User: The target is an ArsR family transcriptional regulator from Acidipropionibacterium acidipropionici, possibly just one domain of it.

Its sequence: MSDAKGTPSDDDLVFKALASPVRRQILDLLKESPRTTGEVCAKVQGLDRTTVLQHLRVLERAGIVNGDKVGRQRRLTLAPLPIKRIYDRWIGDYARAAVDLLESLGQ

The starting design, a 65-residue minibinder: SDELLDAYIEVASGFAVLRFGGSREEVERFAREFEEKAEETESEEVREIYRAGAAFLKAYLARNS

Folding the sequences together gives this model.
Amino acid sequence: MSDAKGTPSDDDLVFKALASPVRRQILDLLKESPRTTGEVCAKVQGLDRTTVLQHLRVLERAGIVNGDKVGRQRRLTLAPLPIKRIYDRWIGDYARAAVDLLESLGQ
Amino acid sequence: SDELLDAYIEVASGFAVLRFGGSREEVERFAREFEEKAEETESEEVREIYRAGAAFLKAYLARNS
């Protein structure tokens, strides 16, 4: 029984996915537009297709990349909601309080 | 838009590096980058996100040094 909210273990999957420079590069590509697996493999230089697919699997497991089959290709899209939940849960409330304090002092 | 999404990804990435054992120097570099981006942007919403990220990393480093 999963709930709609992320759990600490779900957050760990997102953190693990984001900790890799290669996976962050893949996310940069998908920010620009949806892309096929082949397009991602072509743009991530220095890695073979099998290695890129393993990175994509990590991103999909974390829920920050979705893949849909379109004909013989797989179309990848960025799913940013789990990242925003990480920010809201772990970072935003802490810093919002600090920013509010600073603004109240500077009037 | 793309700047807002960039900020969320960048800040979450800095925290991910911290959590998965990034060096103190690496985490400090993220914090400096966030401060620079906060100063460069004309968007208050984006600025708030980057300032939050920098503050979070600095506070964590101070408690765990």
């Amino acid at each position: 029984m999963s709930d709609a909210k992320g759990t600490p273990s779900d957050d760990d999957l997102v953190f693990k996915a984001l900790a890799s420079p290669v996976r962050r590069q893949i996310l940069d590509l998908l920010k620009e537009s949806p892309r096929t697996t082949g397009e991602v493999c072509a743009k991530v230089q220095g890695l073979d297709r099998t290695t890129v697919l393993q990175h994509l699997r990590v991103l999909e497991r974390a829920g920050i990349v979705n893949g849909d089959k379109v004909g013989r290709q797989r179309r990848l899209t960025l799913a940013p909601l789990p990242i925003k939940r990480i920010y809201d849960r772990w970072i935003g409330d802490y810093a919002r309080a600090a920013v509010d304090l600073l603004e109240s002092l500077g009037q | 838009s793309d700047e807002l999404l960039d900020a969320y990804i960048e800040v979450a990435s800095g925290f991910a590096v911290l959590r998965f054992g990034g060096s103190r120097e690496e985490v400090e570099r993220f914090a400096r980058e966030f401060e620079e981006k906060a100063e460069e942007t004309e968007s208050e919403e984006v600025r708030e996100i980057y300032r939050a990220g920098a503050a979070f990393l600095k506070a964590y480093l101070a408690r765990n040094s």

Where does the binder sit?

Advisor: On a mostly helical site. The binder's first helix runs past target Phe15, Leu18, Ala19, Lys31, Ile83 and Tyr87, while its third helix meets target Tyr87, Ile91 and Tyr94. All structures and binding outcomes here are computed, and none has been measured experimentally.

User: The first trial makes R19E, F20Q and I49L. Binder Arg19 forms a salt bridge with target Asp12 and touches Phe15. Binder Phe20 lies against target Phe15, Lys16 and Ala19, and binder Ile49 against target Tyr87. What happens?

Advisor: Predicted affinity is about the same, so the starting design remains the incumbent, the best so far. Glu19 loses the salt bridge but touches target Phe15 and Trp90, Gln20 keeps the old neighbours, and Leu49 adds a backbone hydrogen bond to target Tyr87. Losses and gains may cancel.

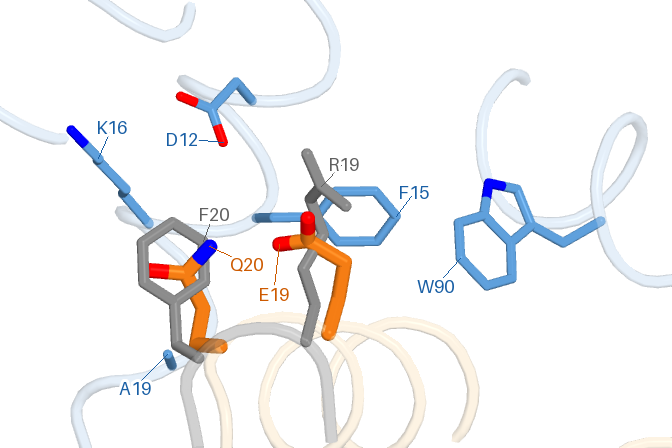
F20Q and R19E near target Asp12, Phe15, Lys16 and Trp90, with old side chains gray, new ones orange and target residues blue. Only one of the repeated predictions is pictured each time, with dashes for its possible hydrogen bonds; the description keeps to bonds found in a majority of the models.

User: What about Y8F, A52E and F56Y? Binder Tyr8 touches target Lys84 and Tyr87, binder Ala52 touches target Tyr87, and binder Phe56 rests on target Ile91 and Tyr94.

Advisor: This variant underperforms in silico and is dropped. Phe8 keeps only target Tyr87, Glu52 grazes target Ile91 and Ala95, and Tyr56 makes no lasting contact. Thinner packing probably explains the loss, though no single replacement can be blamed.

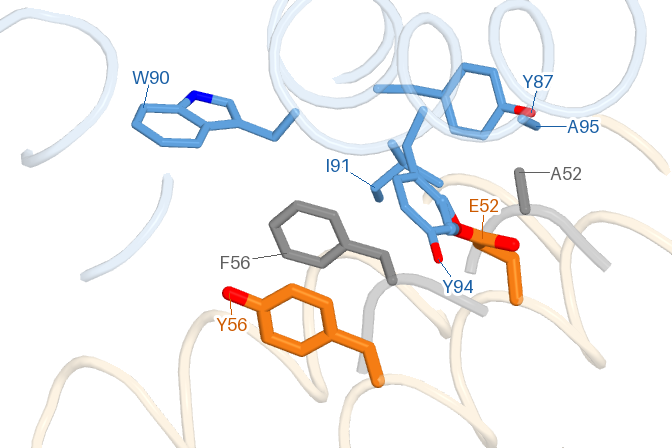
A52E and F56Y beside target Tyr87, Ile91, Tyr94 and Ala95.

User: Next are A16T, E44H and F56W. Binder Ala16 sits against target Phe15, Leu18 and Ala19, binder Glu44 has no regular partner, and binder Phe56 meets target Ile91 and Tyr94.

Advisor: The modelled interface deteriorates sharply, and the incumbent stays. The binder cannot be placed reliably, so new contacts are unknown. Branched threonine or bulky tryptophan may crowd its surroundings.

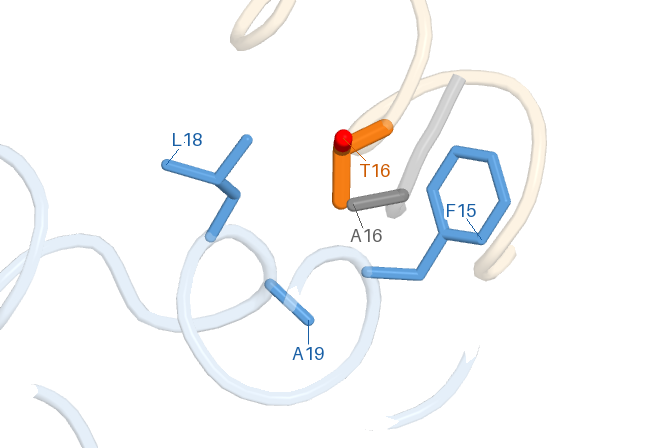
A16T among target Phe15, Leu18 and Ala19.

User: And A16M with F20L? Both original residues touch target Phe15 and Ala19, with the alanine also reaching Leu18 and the phenylalanine Lys16.

Advisor: The pair is predicted to destabilize the complex severely and is discarded. Again no dependable arrangement emerges. Methionine may be too long for the alanine's space, though the leucine could contribute.

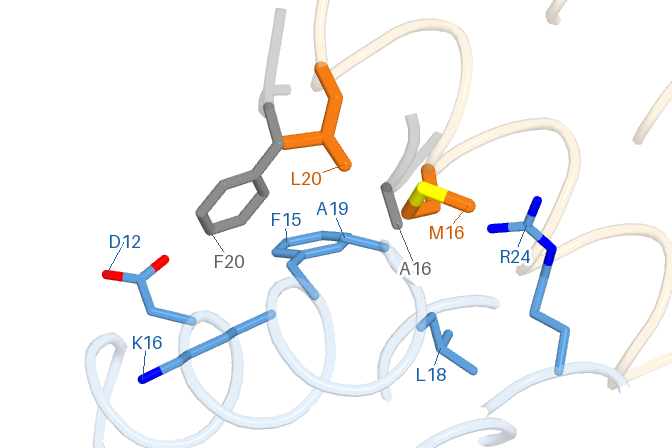
A16M and F20L near target Phe15, Lys16, Leu18 and Ala19.

User: How do S13V and A16I fare? Binder Ser13 only brushes target Leu18 and Arg24, while binder Ala16 contacts target Phe15, Leu18 and Ala19.

Advisor: Predicted affinity is lower, so neither is kept. Val13 reaches target Arg24, and Ile16 retains target Phe15 and Leu18 but loses Ala19. Binder Glu10 gains a salt bridge to target Lys31, while binder Arg19 loses its bridge to target Asp12. The added bulk may shift the helix.

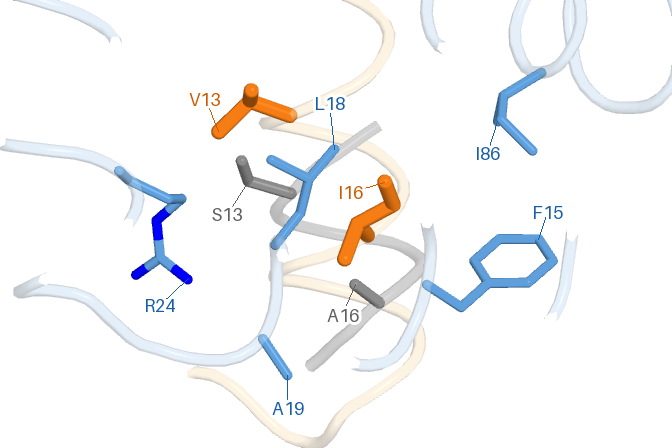
A16I and S13V facing target Phe15, Leu18, Ala19 and Arg24.

User: What does A52R do alone? Binder Ala52, on the third helix, touches target Tyr87.

Advisor: The design performs about equally in silico, and the incumbent stands. Arg52 lies against target Ala95 and Arg96. Repulsion between the arginines may offset the new packing.

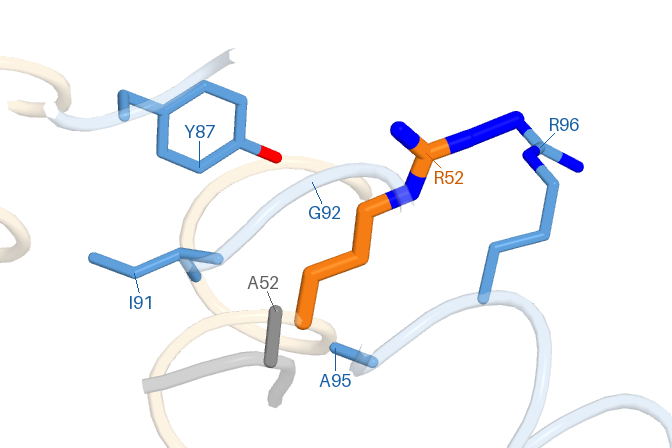
A52R near target Tyr87, Ala95 and Arg96.

User: And E48D? Binder Glu48 has only glancing contact with target Tyr87 and Arg96.

Advisor: The modelled interface is essentially as good as before, and the replacement is not adopted. The shorter Asp48 just skims target Tyr87, suggesting a peripheral position.

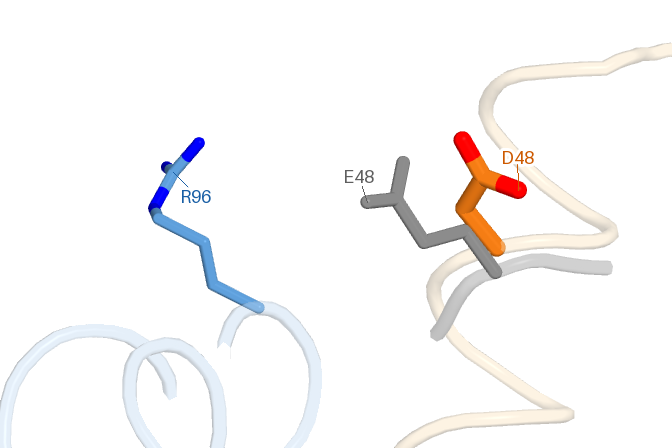
E48D with target Arg96.

User: A52K puts a lysine where the binder's alanine meets target Tyr87. What is the result?

Advisor: Predicted affinity hardly moves, so alanine stays. Lys52 hydrogen-bonds to the backbone of target Gly92 and touches Gly92 and Ala95. Like arginine, it brings positive charge near target Arg96, which may cancel the benefit.

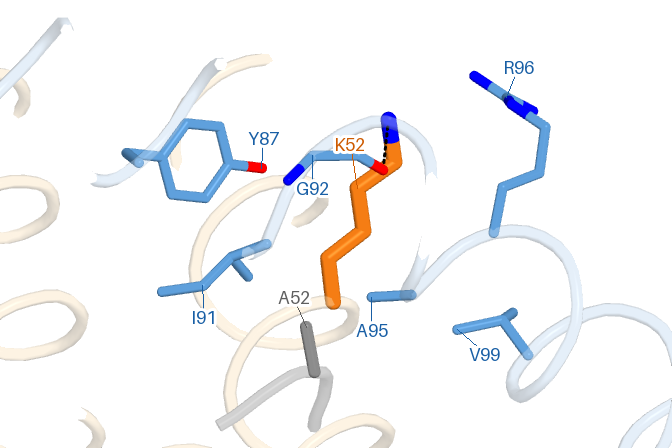
A52K beside target Gly92, Ala95 and Arg96.

User: Now L5D, A52H and F56M. Binder Leu5 touches target Lys31, Leu78 and Pro80, binder Ala52 touches target Tyr87, and binder Phe56 touches target Ile91 and Tyr94.

Advisor: This variant outperforms the incumbent in silico and takes its place. Asp5 keeps only target Pro80. His52 hydrogen-bonds to target Tyr87 and contacts Ala95, while Met56 lies on target Tyr94 and Ala95. Binder Ile9 picks up target Leu78, and the salt bridge to target Lys31 passes from binder Asp6 to Glu10. Flexible methionine and mostly uncharged histidine may fit this surface better, but the three replacements share the credit.

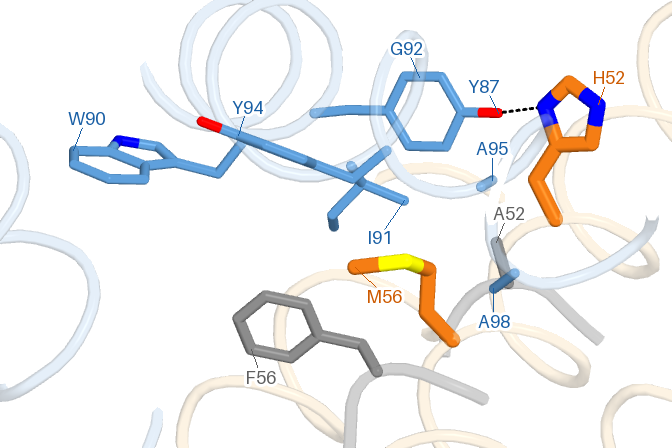
F56M and A52H against target Tyr87, Ile91, Tyr94 and Ala95.

User: What about F15L and A16S? The binder's Phe15 meets the target's own Phe15 and Ile91, and binder Ala16 meets target Phe15, Leu18 and Ala19.

Advisor: The modelled interface deteriorates, and both are set aside. Leu15 keeps only target Ile91, and binder Val11 loses target Tyr87. Ser16 still touches target Phe15 and Leu18, and hydrogen-bonds to the backbone of target Phe15 and Ala19. Those bonds may not repay the loss of nonpolar packing.

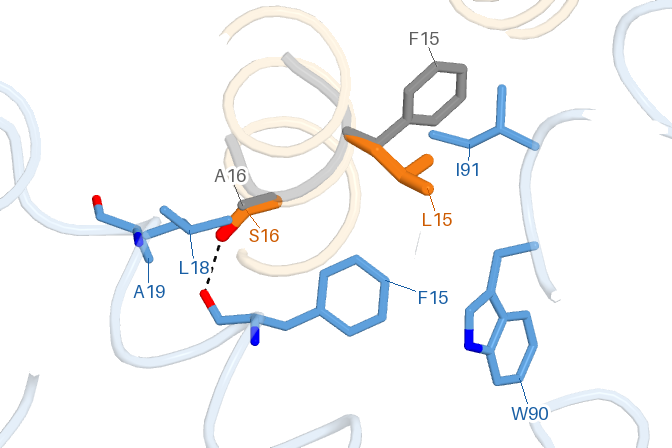
A16S and F15L near target Phe15, Leu18, Ala19 and Ile91.

User: And E48M, where the binder's glutamate skims target Tyr87?

Advisor: No appreciable change in complex stability is predicted, so the incumbent holds. Met48 also just grazes target Tyr87, probably too lightly for its nonpolar character to matter. Elsewhere, binder Ser1 gains a backbone hydrogen bond with target Lys31.

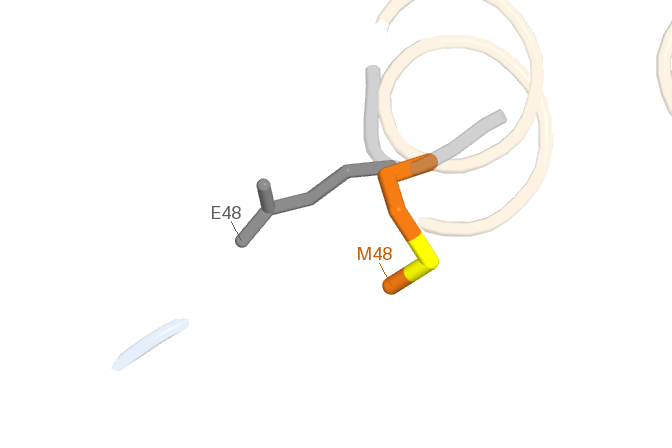
E48M, with no target residue near enough to draw.

User: The next replacement is A12Q. Binder Ala12, on the first helix, is loosely in touch with target Phe15, Leu18 and Ile83.

Advisor: Predicted affinity is far lower, and glutamine is rejected. The binder has no trustworthy placement. A long polar side chain probably fits poorly among these hydrophobic residues, which offer its amide few partners.

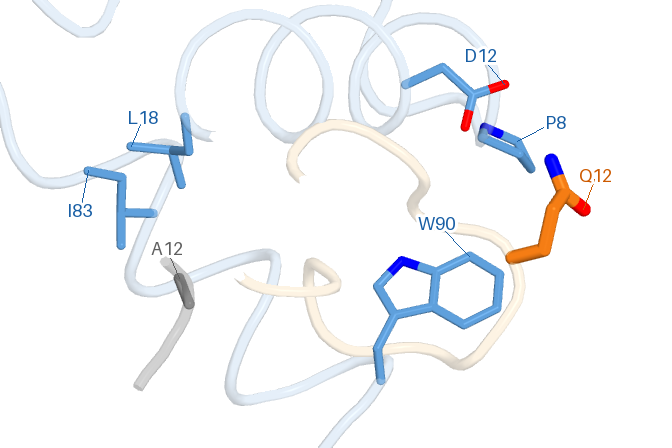
A12Q laid onto the incumbent's pose, near target Leu18, Ile83 and Trp90.

User: What does F20E do? Binder Phe20 rests against target Phe15, Lys16 and Ala19.

Advisor: It is predicted to stabilize the complex, and this design becomes the incumbent. Glu20 touches the same residues, so the contacts do not explain the gain. Its negative charge may suit target Lys16, although no salt bridge appears.

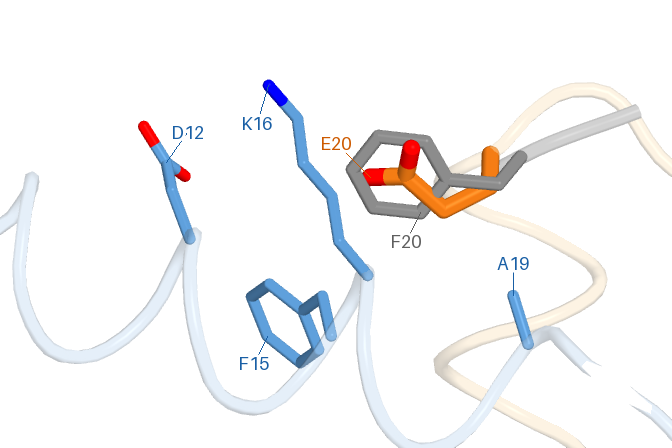
F20E beside target Asp12, Phe15, Lys16 and Ala19.

User: Then A12V with A59L. In the incumbent, binder Ala12 lightly touches target Leu18, Ile83, Ile86 and Ile91, and binder Ala59 has no consistent contact.

Advisor: The modelled interface improves, and both replacements are carried forward. Val12 nestles against target Leu18, Ile83, Ile86 and Tyr87, while Leu59 reaches target Ala98 and Leu102. Binder Phe15 loses target Phe15 and Trp90, and binder Val11 loses target Ile91. Both new side chains plausibly fill hydrophobic space that alanine leaves open, though their shares are unknown.

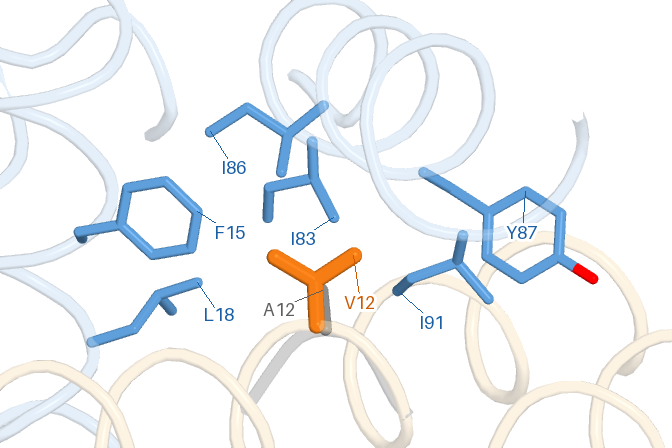
A12V among target Leu18, Ile83, Ile86 and Tyr87.

User: How about S1Y, G53F and M56V? Binder Ser1 hydrogen-bonds to the backbone of target Lys31, binder Gly53 grazes target Ile91, and binder Met56 covers target Tyr94, Ala95 and Ala98.

Advisor: The variant underperforms by a wide margin in silico and is dropped. Tyr1 touches target Lys31 without the hydrogen bonds, Phe53 meets target Ile91, and Val56 scarcely reaches target Tyr94 and Ala98. The new ring at 53 may hold the helix away just as the shorter valine gives up packing.

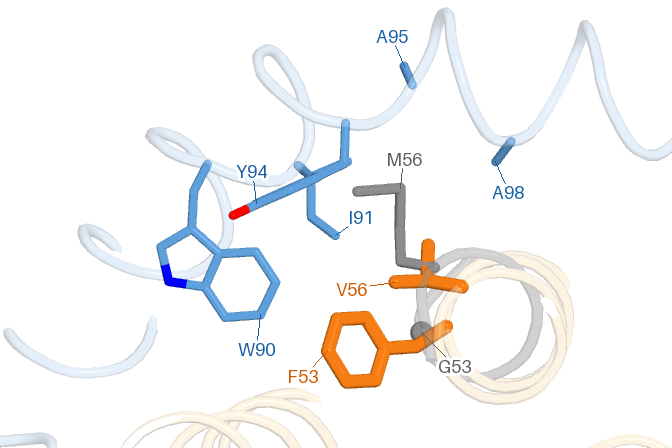
M56V and G53F near target Ile91, Tyr94, Ala95 and Ala98.

User: And V12A with E20Q? Binder Val12 contacts target Leu18, Ile83, Ile86 and Tyr87. Binder Glu20 touches target Lys16 and Ala19, near the like charge of Asp12.

Advisor: Predicted affinity is lower, so valine and glutamate remain. Ala12 only brushes target Leu18, Ile83 and Ile86, while Gln20 touches target Phe15, Lys16 and Ala19. Binder Val11 and Phe15 recover their earlier contacts, apparently without making up the difference. The emptier pocket, the lost charge or both may be responsible.

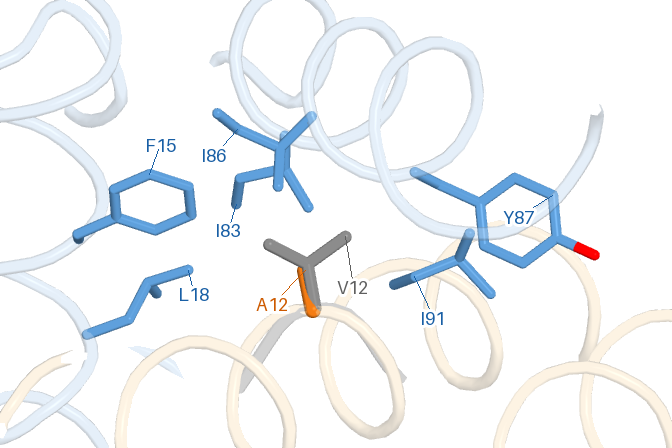
V12A facing target Leu18, Ile83, Ile86 and Tyr87.

User: What happens with V12R, at that same valine among target Leu18, Ile83, Ile86 and Tyr87?

Advisor: Arginine is predicted to destabilize the complex greatly and is not kept. No reliable binding arrangement is found. As with glutamine, a long, polar side chain seems incompatible with this hydrophobic pocket, and burying a charge would add to the cost.

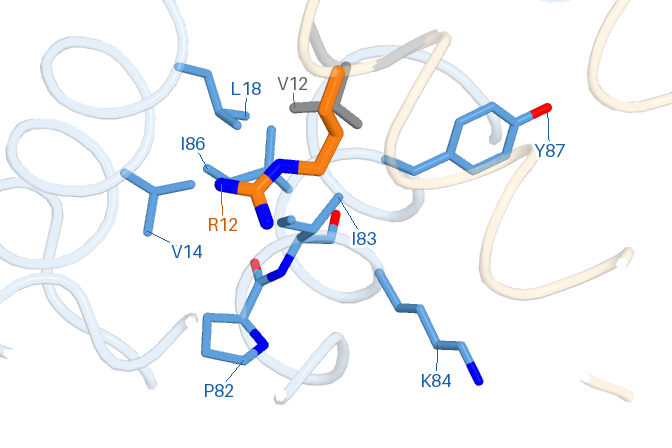
V12R laid onto the incumbent's pose, near target Leu18, Ile83, Ile86 and Tyr87.

User: E48D comes up again, on the current incumbent. Binder Glu48 still just brushes target Tyr87.

Advisor: The two designs are about level in silico, and glutamate stays. Asp48 makes the same faint contact, consistent with a position that contributes little.

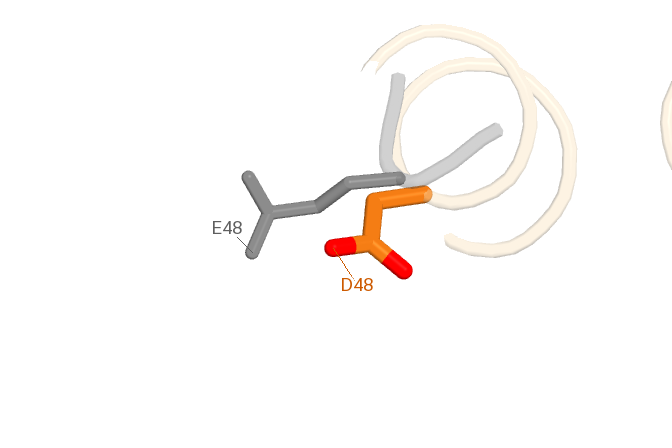
E48D, with no target residue within drawing range.

User: What about V17I and E26Q? Binder Val17 grazes target Ala19 and Arg24, and binder Glu26, on the second helix, grazes that same arginine.

Advisor: The modelled interface deteriorates, leaving the incumbent in place. Ile17 settles against target Arg24, Gln26 has no persistent contact, and binder Glu20 loses target Lys16. Extra bulk may nudge the helix, or removing a negative charge near the arginine may cost some attraction.

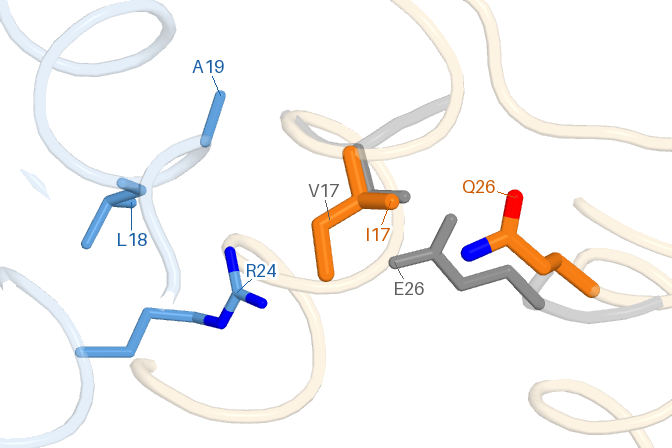
V17I and E26Q near target Leu18, Ala19 and Arg24.

User: Which design is best overall?

Advisor: The one carrying L5D, A12V, F20E, A52H, F56M and A59L. Its predicted affinity is far higher than the starting design's, and its interface is modelled with confidence.

Its sequence: SDELDDAYIEVVSGFAVLREGGSREEVERFAREFEEKAEETESEEVREIYRHGAAMLKLYLARNS

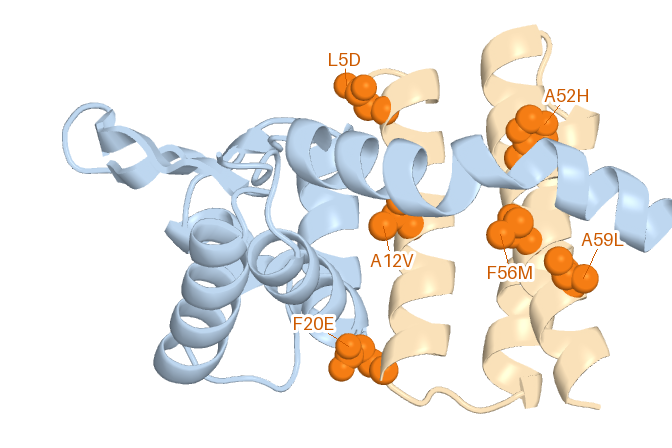
The whole final complex, with the target pale blue, the binder pale orange and side chains that differ from the start as orange spheres.

User: So what does this target want from a binder?

Advisor: The predictions favor a hydrophobic centre with closely matched side-chain sizes. On the binder's first helix, position 12 suits a compact nonpolar residue such as valine, facing target Leu18, Ile83, Ile86 and Tyr87. Binder Tyr8, Ile9, Val11 and Phe15 extend that packing across target Leu78, Ile83, Tyr87 and Ile91. Alanine appears best at binder position 16, against target Phe15 and Leu18, although its alternatives all come with other replacements.

On the third helix, the favored combination has Met56 and Leu59 along target Tyr94, Ala95, Ala98 and Leu102, with binder His52 beside target Ala95. Around the centre, binder Asp5, Glu10 and Arg19 form salt bridges with target Lys84, Lys31 and Asp12 respectively. Glutamate is preferred to phenylalanine at binder position 20, the only gain traced to a single replacement.

The clearest thing to avoid is a long polar or charged side chain at binder position 12. Designs that enlarge position 16, put a ring at 53, or use tyrosine, tryptophan or valine at 56 also fare worse, with the blame less certain. Positive charge at 52, near target Arg96, brings no predicted benefit, and neither does aspartate or methionine at 48.